Mutating a minibinder against the lysozyme inhibitor LprI

The starting design is a helical minibinder of 86 residues that settles into no reliable position on its target, a lysozyme inhibitor LprI N-terminal domain-containing protein from Roseobacteraceae. Every structure here is generated by a model, and every effect on binding is computed from those structures, not measured.

Target sequence: MTAAALLFALPLTIAARADTISERQLSADYAVCLGRLTAVTEHMWLMQDPLADALALRRDWVKALYDATRLLLPGDTPLREQHMMLRIRARRDQEQLLEAGAFSKDSRRARMAEATATRQLFTCHQLVTR

Starting design: MPSFLLRFMRAFLDDLLDDSDSDADEILEAFSDAYFFYLDLFIEFLRLSSSSDSDSSSISHALSEFLEFLSFIMEMFGEIAEEARA

Predicted starting complex, target first:
């Protein structure tokens, strides 16, 4: 009985670990997208874009998905810190692109920043719609 | 004032078209993603507007911007189809 229990426990442990790794990656992706959507929503609000509140609902949806994936993960202080840093960094990076696109005096750099900011936003759209 | 989002999306799609190394399938996917992304936001805007008694001129302006974006997408699909035949 003890040997059979060990053989069955090992595959379950491996399967649980694989699911956890997949959920950690998905949680990290949502953390990045939450940061990006936060920056875009705030920028659209400052620019008085009529679609800002609609995008804010999408941001809140991603936040709910992020929170849900975190609840399924075991408590892991380094992992939580990593995801928090990813979110904060993603927000800052996106904000810098939006500001360059909106306010750069060099029109070529402004267009490149706009294109990059949009590409990063679409990566988040693909994450939640595929 | 024109939508920030519309300006940024046009810049992204124009940059993709200027990239001579871009695959036609990649370009079509990007335009499809842009169209559905904007459509989804516009539909959500309409839902928010109907529940909050929003100003009718604000809704009319947003509709005009969406139709302008749709016109841009259709024009670009035509250019992509022409290049694919060449």

Each mutant is built on the best design so far, the working design, and compared with it. Mutations are always in the binder, and the residues they touch belong to the target.

1. D14G changes helix 1, while F37I and D40N change helix 2. With the starting design unplaced, none of the old residues has a known partner. Versus that design, this mutant is probably the weaker binder. It also lacks a dependable pose, so contacts cannot explain the difference, and the starting design stays.

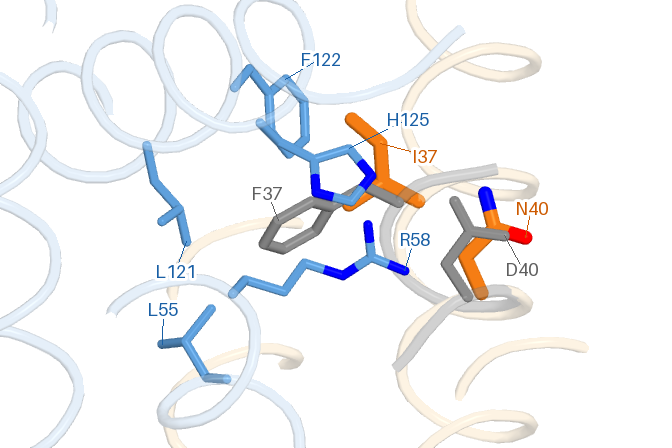
F37I and D40N near target L55, R58, L121, F122 and H125, with old side chains in gray, new ones in orange and target residues in blue. In every panel, a dashed line is a polar contact in that particular model; the discussion ignores those that don't recur across predictions.

2. F8I and F12G remove aromatic rings from helix 1, and A34I adds a branched side chain to helix 2, again with no established contacts to go on. The predicted consequence is that binding worsens. The binder remains unplaced. Glycine tends to destabilize a helix, which may contribute, but these mutations cannot be judged separately.

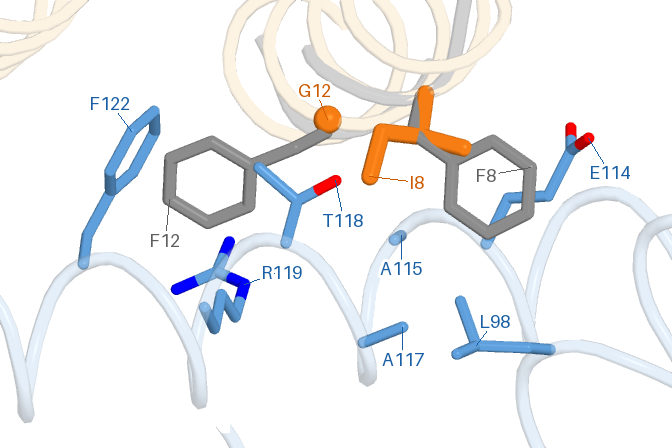
F8I and F12G near target L98, E114, A115, T118 and F122.

3. F4I and F12Y in helix 1 and F36A in helix 2 replace phenylalanines that have no defined partners. The model says this greatly strengthens the interface, and a definite pose appears. Binder I4 rests against target H43, M44, M47 and D49, and its backbone hydrogen-bonds to D49. Binder Y12 lies on target A115, T118 and F122, while A36 makes no lasting contact. Tyrosine may suit a partly exposed site, and dropping the ring at 36 may remove an obstacle, but neither effect is isolated. All three mutations go into the working design.

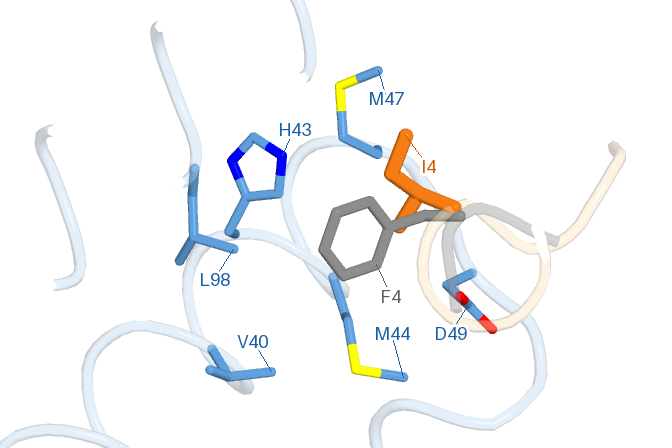
F4I among target V40, H43, M44, M47, D49 and L98.

4. D33E, F45R and L48R all fall in helix 2. Binder D33 hydrogen-bonds to target Q126, F45 covers target P50 and L51, and L48 sits against target D53, A54 and L57. According to the prediction, the mutant is far worse at holding the target. E33 keeps the hydrogen bond, R45 stays on the same partners, and R48 forms a salt bridge with target D53. That ion pair probably cannot repay putting charges on a largely nonpolar patch. Binder I4 also loses much of its packing.

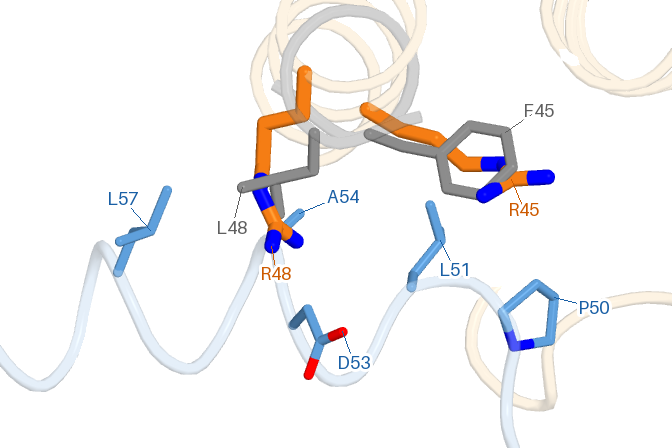
F45R and L48R beside target P50, L51, D53, A54 and L57.

5. I4F restores the original ring, and comes with M9S in helix 1 and Y35L in helix 2. Binder I4 lies among target H43, M44, M47 and D49, M9 touches target F122, and Y35 has no regular partner. Together these probably improve binding. F4 keeps the backbone hydrogen bond to target D49 and spans H43, M47 and L98, while S9 only grazes target T118 and F122, and L35 stays clear. Binder L5 now reaches target L121 and L6 reaches L51, though R7 loses its salt bridge with target E114. Better nonpolar packing at the start of helix 1 is a plausible reason. This becomes the working design, and it shows that isoleucine at 4 is not required for a pose.

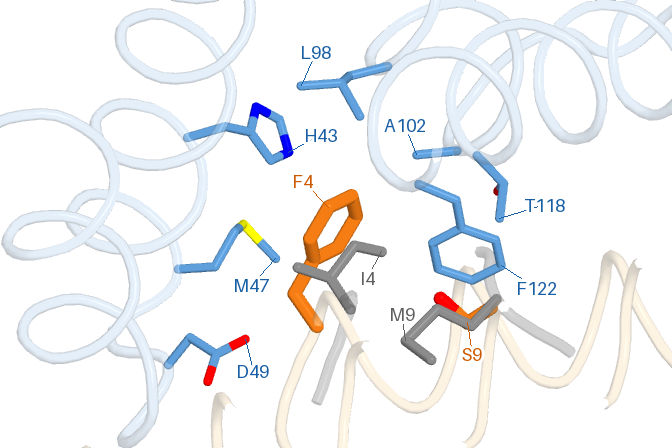
I4F and M9S with target H43, M47, D49, L98, T118 and F122.

6. D33Y, F45M and L48K alter helix 2, where D33 touches target F122 and Q126, F45 covers P50 and L51, and L48 meets D53, A54 and L57. Against the working design, this mutant is expected to be much the weaker binder. The model can no longer place it. As in mutant 4, a ring at 45 is lost and a positive charge enters at 48, which suggests that this end of the helix needs its hydrophobic residues, although the bulky Y33 could also be responsible.

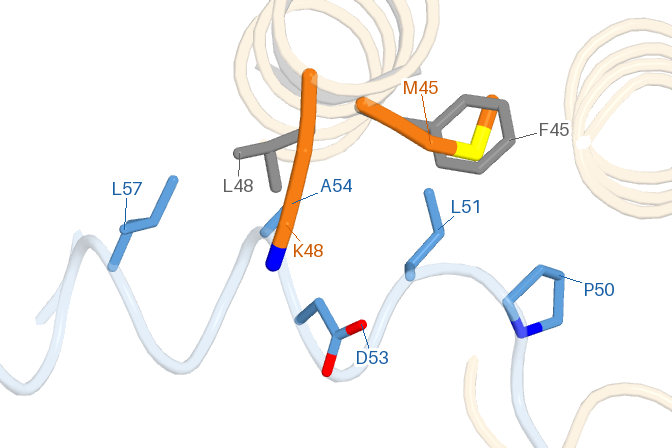
F45M and L48K beside target P50, L51, D53, A54 and L57.

7. F8Y and D15L change helix 1, and D53G changes a binder loop with no persistent target contact. F8 nestles against target L98, G101, E114 and A117, while D15 touches target R111 and sits near the like-charged E114. Predicted binding falls sharply. Y8 hydrogen-bonds to the target backbone at L98 and A102, and its own backbone bonds to T118, but it leaves A117. L15 moves to target M112, and G53 remains out of contact. The site around position 8 may accommodate a plain ring better than one carrying a hydroxyl.

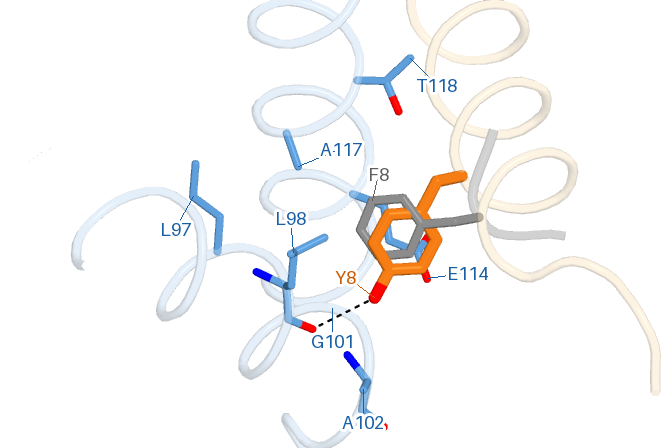
F8Y among target L98, G101, A102, E114, A117 and T118.

8. F4I, F8Y and S9A are close together in helix 1. F4 spans target H43, M47 and L98, F8 occupies the neighboring site by G101 and A117, and S9 brushes T118 and F122. The modelled interface is much weaker. I4 keeps target H43 and the backbone bond to D49 but loses M47 and L98. Y8 again gains hydrogen bonds while leaving A117, and A9 just reaches T118. Binder L5 also slips off target L121, so thinner packing along this stretch is a likely cause.

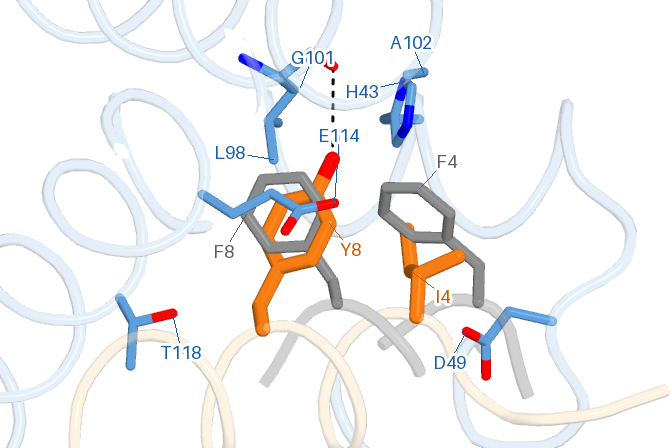
F8Y and F4I with target H43, D49, L98, G101, E114 and T118.

9. S9A and D15L in helix 1 are combined with A34L in helix 2. S9 lightly touches target T118 and F122, D15 lies by R111 and E114, and A34 sits against F122. By the prediction, the binder holds the target far less well, and it has no trustworthy pose. S9A and D15L each allow a pose in other mutants, so suspicion falls on leucine at 34, which may be too large for the space beside target F122.

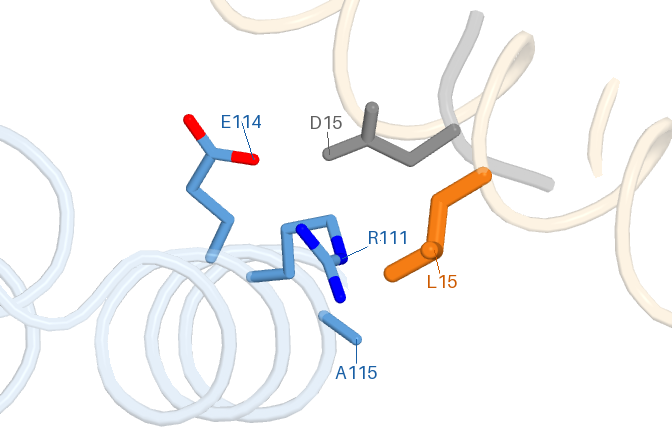
D15L near target R111, E114 and A115, with the mutant laid onto the working design's pose.

10. A11T, D33E and S64E place one mutation in each helix. A11 skims target E114, D33 touches F122 and hydrogen-bonds to Q126, and S64 has no stable contact. The combination probably impairs binding. T11 packs against target R111 and E114, E33 retains its partners, and E64 stays off the target. Binder F8, however, loses target A117, and D15 loses R111. The branched threonine may nudge helix 1 out of its seat, though the contacts do not settle this.

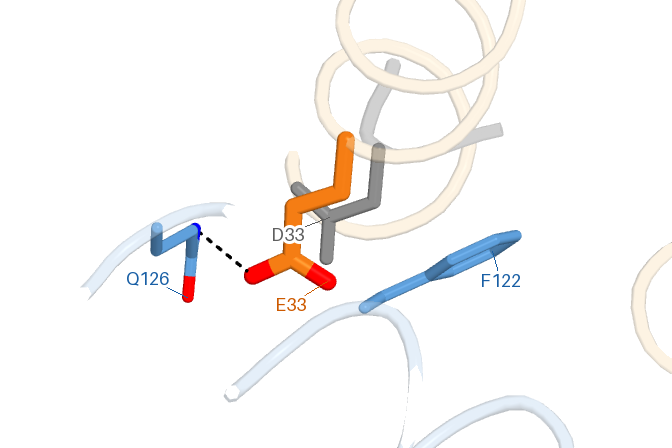
D33E next to target F122 and Q126.

11. F8Y, S9A and D15L now appear together, replacing the ring by target L98 and A117, the serine near T118 and the aspartate by R111. Compared with the working design, this is probably a far weaker binder. Y8 retains A117 this time, so losing that contact cannot be the general explanation for the tyrosine mutants. A9 remains marginal, and L15 lies on target M112 and A115. Binder F4 loses target M47, and L5 loses both L121 and its backbone bond to D49. Every F8Y mutant fares poorly in the predictions, perhaps through a shift of helix 1, but each carries other mutations too.

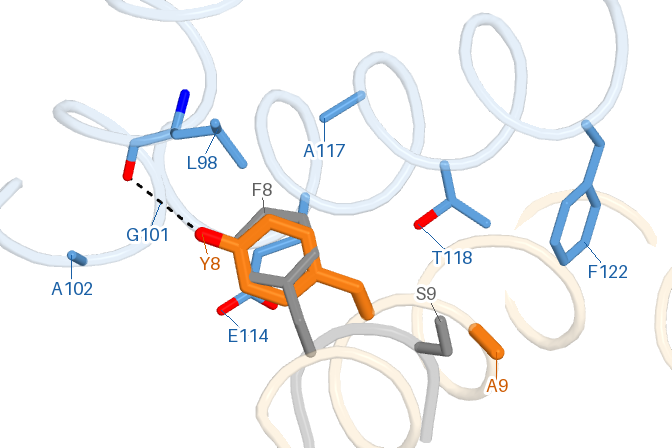
F8Y and S9A with target L98, G101, E114, A117, T118 and F122.

12. E26I, E44H and F45Y run along helix 2. E26 forms a salt bridge with target R119, E44 leans on A54 and L57, and F45 covers P50 and L51. The computed result is a large drop in binding. H44 and Y45 keep the same partners, but I26 no longer engages the target. Binder D40 also trades its hydrogen bond with target H125 for a salt bridge with R58. Losing the ion pair at 26 is the most visible cost, and a hydroxyl on the nonpolar patch at 45 may add to it.

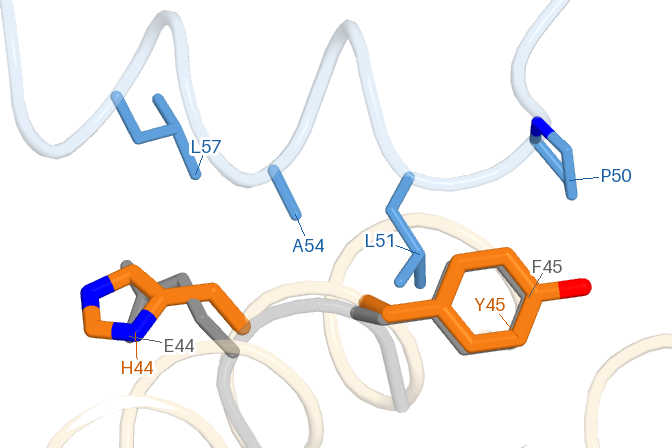
F45Y and E44H beside target P50, L51, A54 and L57.

13. F8S and S9A alter helix 1, and E44Q alters helix 2. F8 lies against target L98, G101, E114 and A117, S9 grazes T118 and F122, and E44 rests on A54 and L57. The model has these greatly weakening the interface. S8 hydrogen-bonds to target T118 but gives up all of the ring's packing, while A9 and Q44 make only glancing contact. Binder L5 again loses target D49 and L121. Serine is probably too small and polar to replace the phenylalanine.

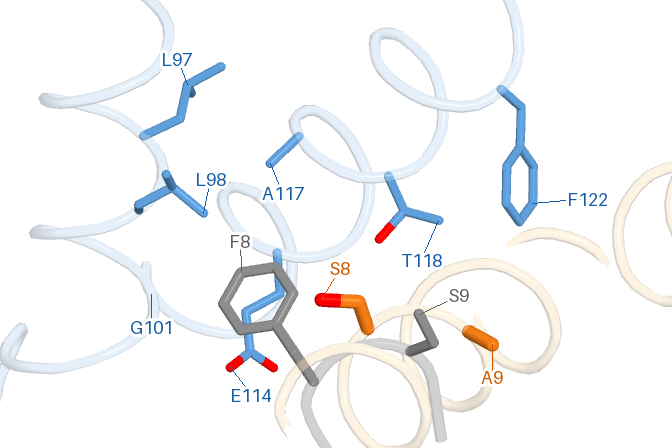
F8S and S9A with target L98, G101, E114, A117, T118 and F122.

14. A11F and D15E in helix 1 come with D40E in helix 2. A11 just meets target E114, D15 touches R111, and D40 lies against H125 and hydrogen-bonds to it. The prediction makes this mutant far worse at holding the target, with no settled pose. Both acidic substitutions preserve charge, so the large ring at 11 is the obvious suspect, in keeping with the possible crowding by threonine in mutant 10. The longer acid at 40 could also misalign the bond to H125.

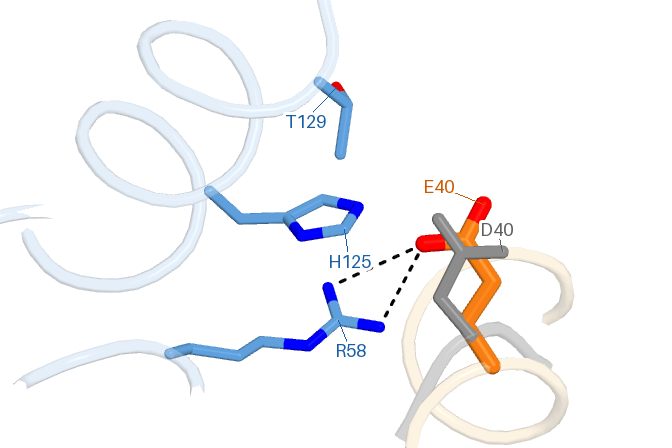
D40E near target R58, H125 and T129.

15. D40Q, L41F and E44D cluster in the middle of helix 2. D40 bonds to target H125, L41 fits among L51, A54, L55 and R58, and E44 lies on A54 and L57. They probably impair binding severely, and the model finds no reliable placement. Leucine at 41 is closely surrounded, so a rigid ring may not fit there, though the altered polar residues on either side could share the blame.

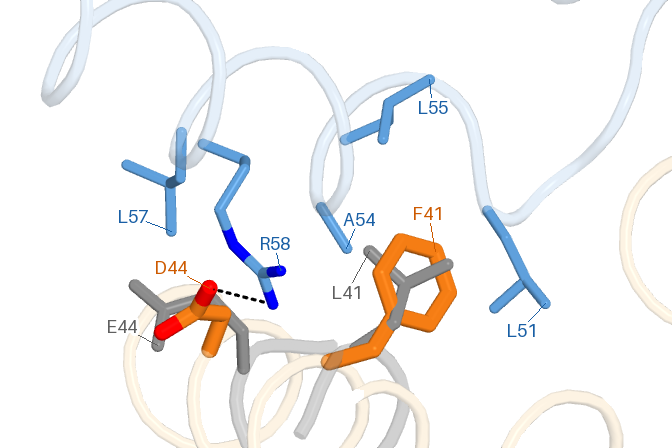
L41F and E44D with target L51, A54, L55, L57 and R58.

16. Y12L changes helix 1, and A36H and D40L change helix 2. Y12 rests on target A115 and T118 and hydrogen-bonds to R119, A36 lightly touches H125, and D40 bonds to that same histidine. Next to the working design, the mutant is likely to bind far more weakly, and its position is undefined. Neither leucine side chain can make the hydrogen bond of the residue it replaces, and histidine at 36 may crowd target H125.

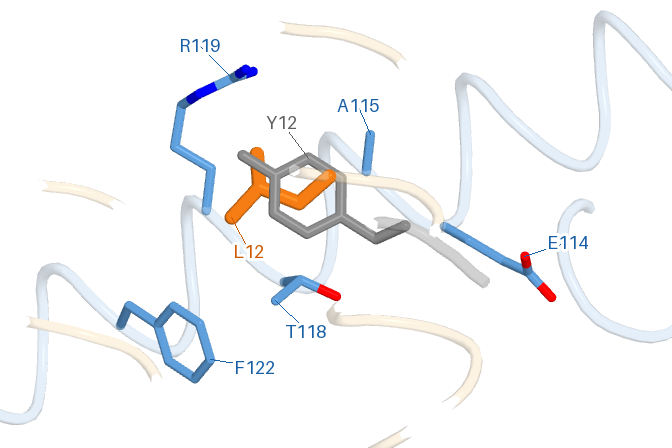
Y12L near target E114, A115, T118, R119 and F122.

17. L6P and L17I in helix 1 are joined by S60R in helix 3. Only L6 has a consistent partner, target L51. Here predicted binding worsens greatly. None of the new residues holds a contact, and binder L5 loses target M44 and its backbone bond to D49. Proline has no amide hydrogen and restricts the backbone, so it plausibly distorts the start of helix 1 as well as removing the leucine's packing.

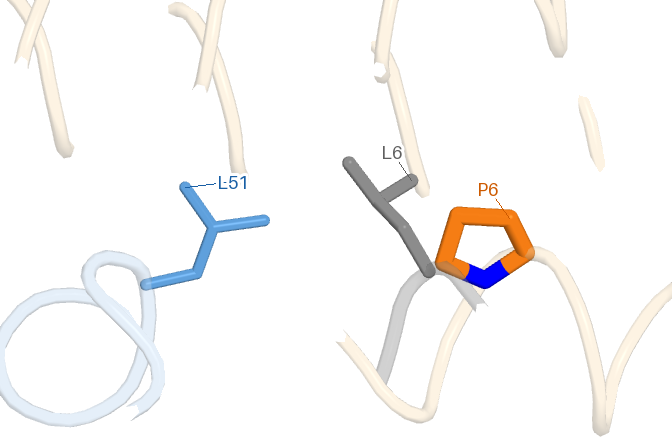
L6P beside target L51.

18. F8N, L41F and L48V touch both interface helices. F8 sits by target L98 and A117, L41 among L51, A54, L55 and R58, and L48 against D53, A54 and L57. The model indicates a much weaker interface and cannot fix the binder's position. Asparagine, like serine, probably leaves the site at 8 underfilled. L41F again accompanies a lost pose, and valine shortens the reach at 48, so any of these could contribute.

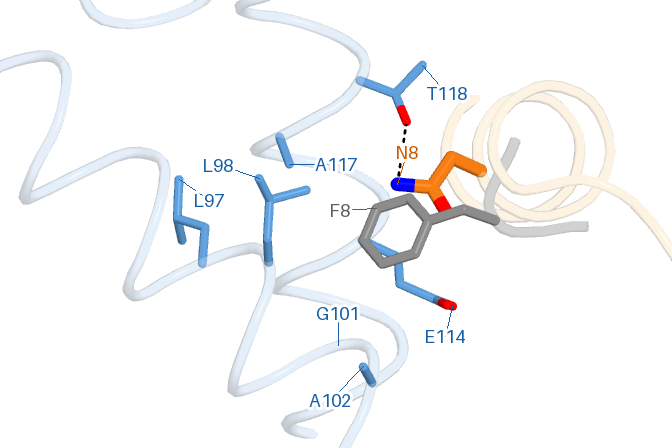
F8N among target L97, L98, G101, E114, A117 and T118.

19. L5M and Y12E in helix 1 are combined with L41K in helix 2. L5 packs against target M44 and L121 and makes a backbone bond to D49, Y12 contacts A115, T118 and R119, and L41 fills the space by L51 and L55. This mutant is predicted to hold the target far less well, and no dependable pose survives. Lysine at 41 would bring a positive charge among leucines and next to target R58, while glutamate at 12 gives up the ring's packing. Either could account for the result.

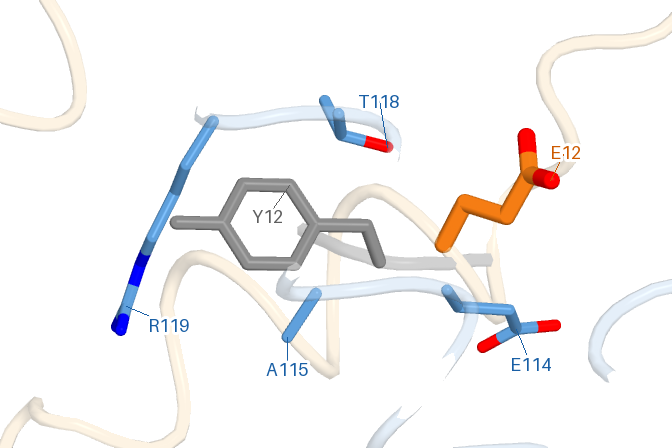
Y12E near target E114, A115, T118 and R119, with the mutant laid onto the working design's pose.

The best design overall is mutant 5, which differs from the start by M9S, F12Y, Y35L and F36A. It is predicted to bind far better than the starting design, and its interface is modelled with confidence.

Final design: MPSFLLRFSRAYLDDLLDDSDSDADEILEAFSDALAFYLDLFIEFLRLSSSSDSDSSSISHALSEFLEFLSFIMEMFGEIAEEARA

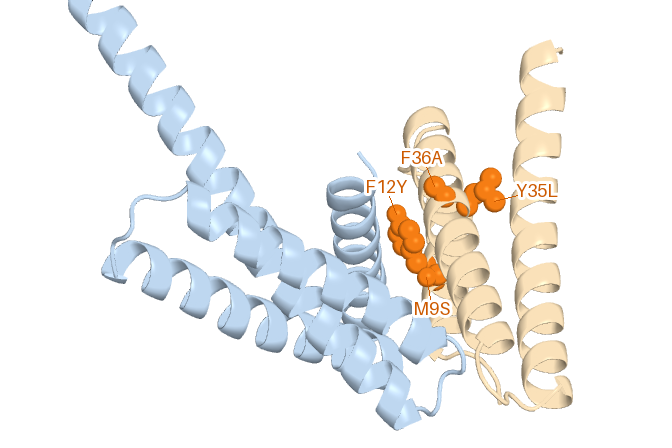
The final complex, with the target in pale blue, the binder in pale orange and side chains that differ from the start as orange spheres.

For this target, the predictions favor two helices presenting closely fitted nonpolar side chains, although mutations always come in groups and each preference is an inference. On binder helix 1, they favor F4 against target H43, M47 and L98, L5 against M44 and L121, L6 against L51, and a plain phenylalanine at 8 by L98, G101 and A117. The backbone at 4 and 5 should stay free to hydrogen-bond to target D49. Position 11 is best kept small, and tyrosine suits 12, where it both packs and bonds to target R119.

On binder helix 2, the favored arrangement puts a small A34 against target F122 and F37 across L55, L121, F122 and H125. Binder L41, F45 and L48 then cover the target's stretch from P50 to R58. Acidic binder residues complete the face, with E26 pairing with target R119, D33 bonding to Q126 and D40 to H125.

The predictions argue against proline at 6, polar groups at 8, extra bulk at 11, 34 or 41, and positive charges at 41, 45 or 48. They also argue against trading packing for polar contacts, since new hydrogen bonds and salt bridges appear repeatedly in mutants expected to bind more weakly.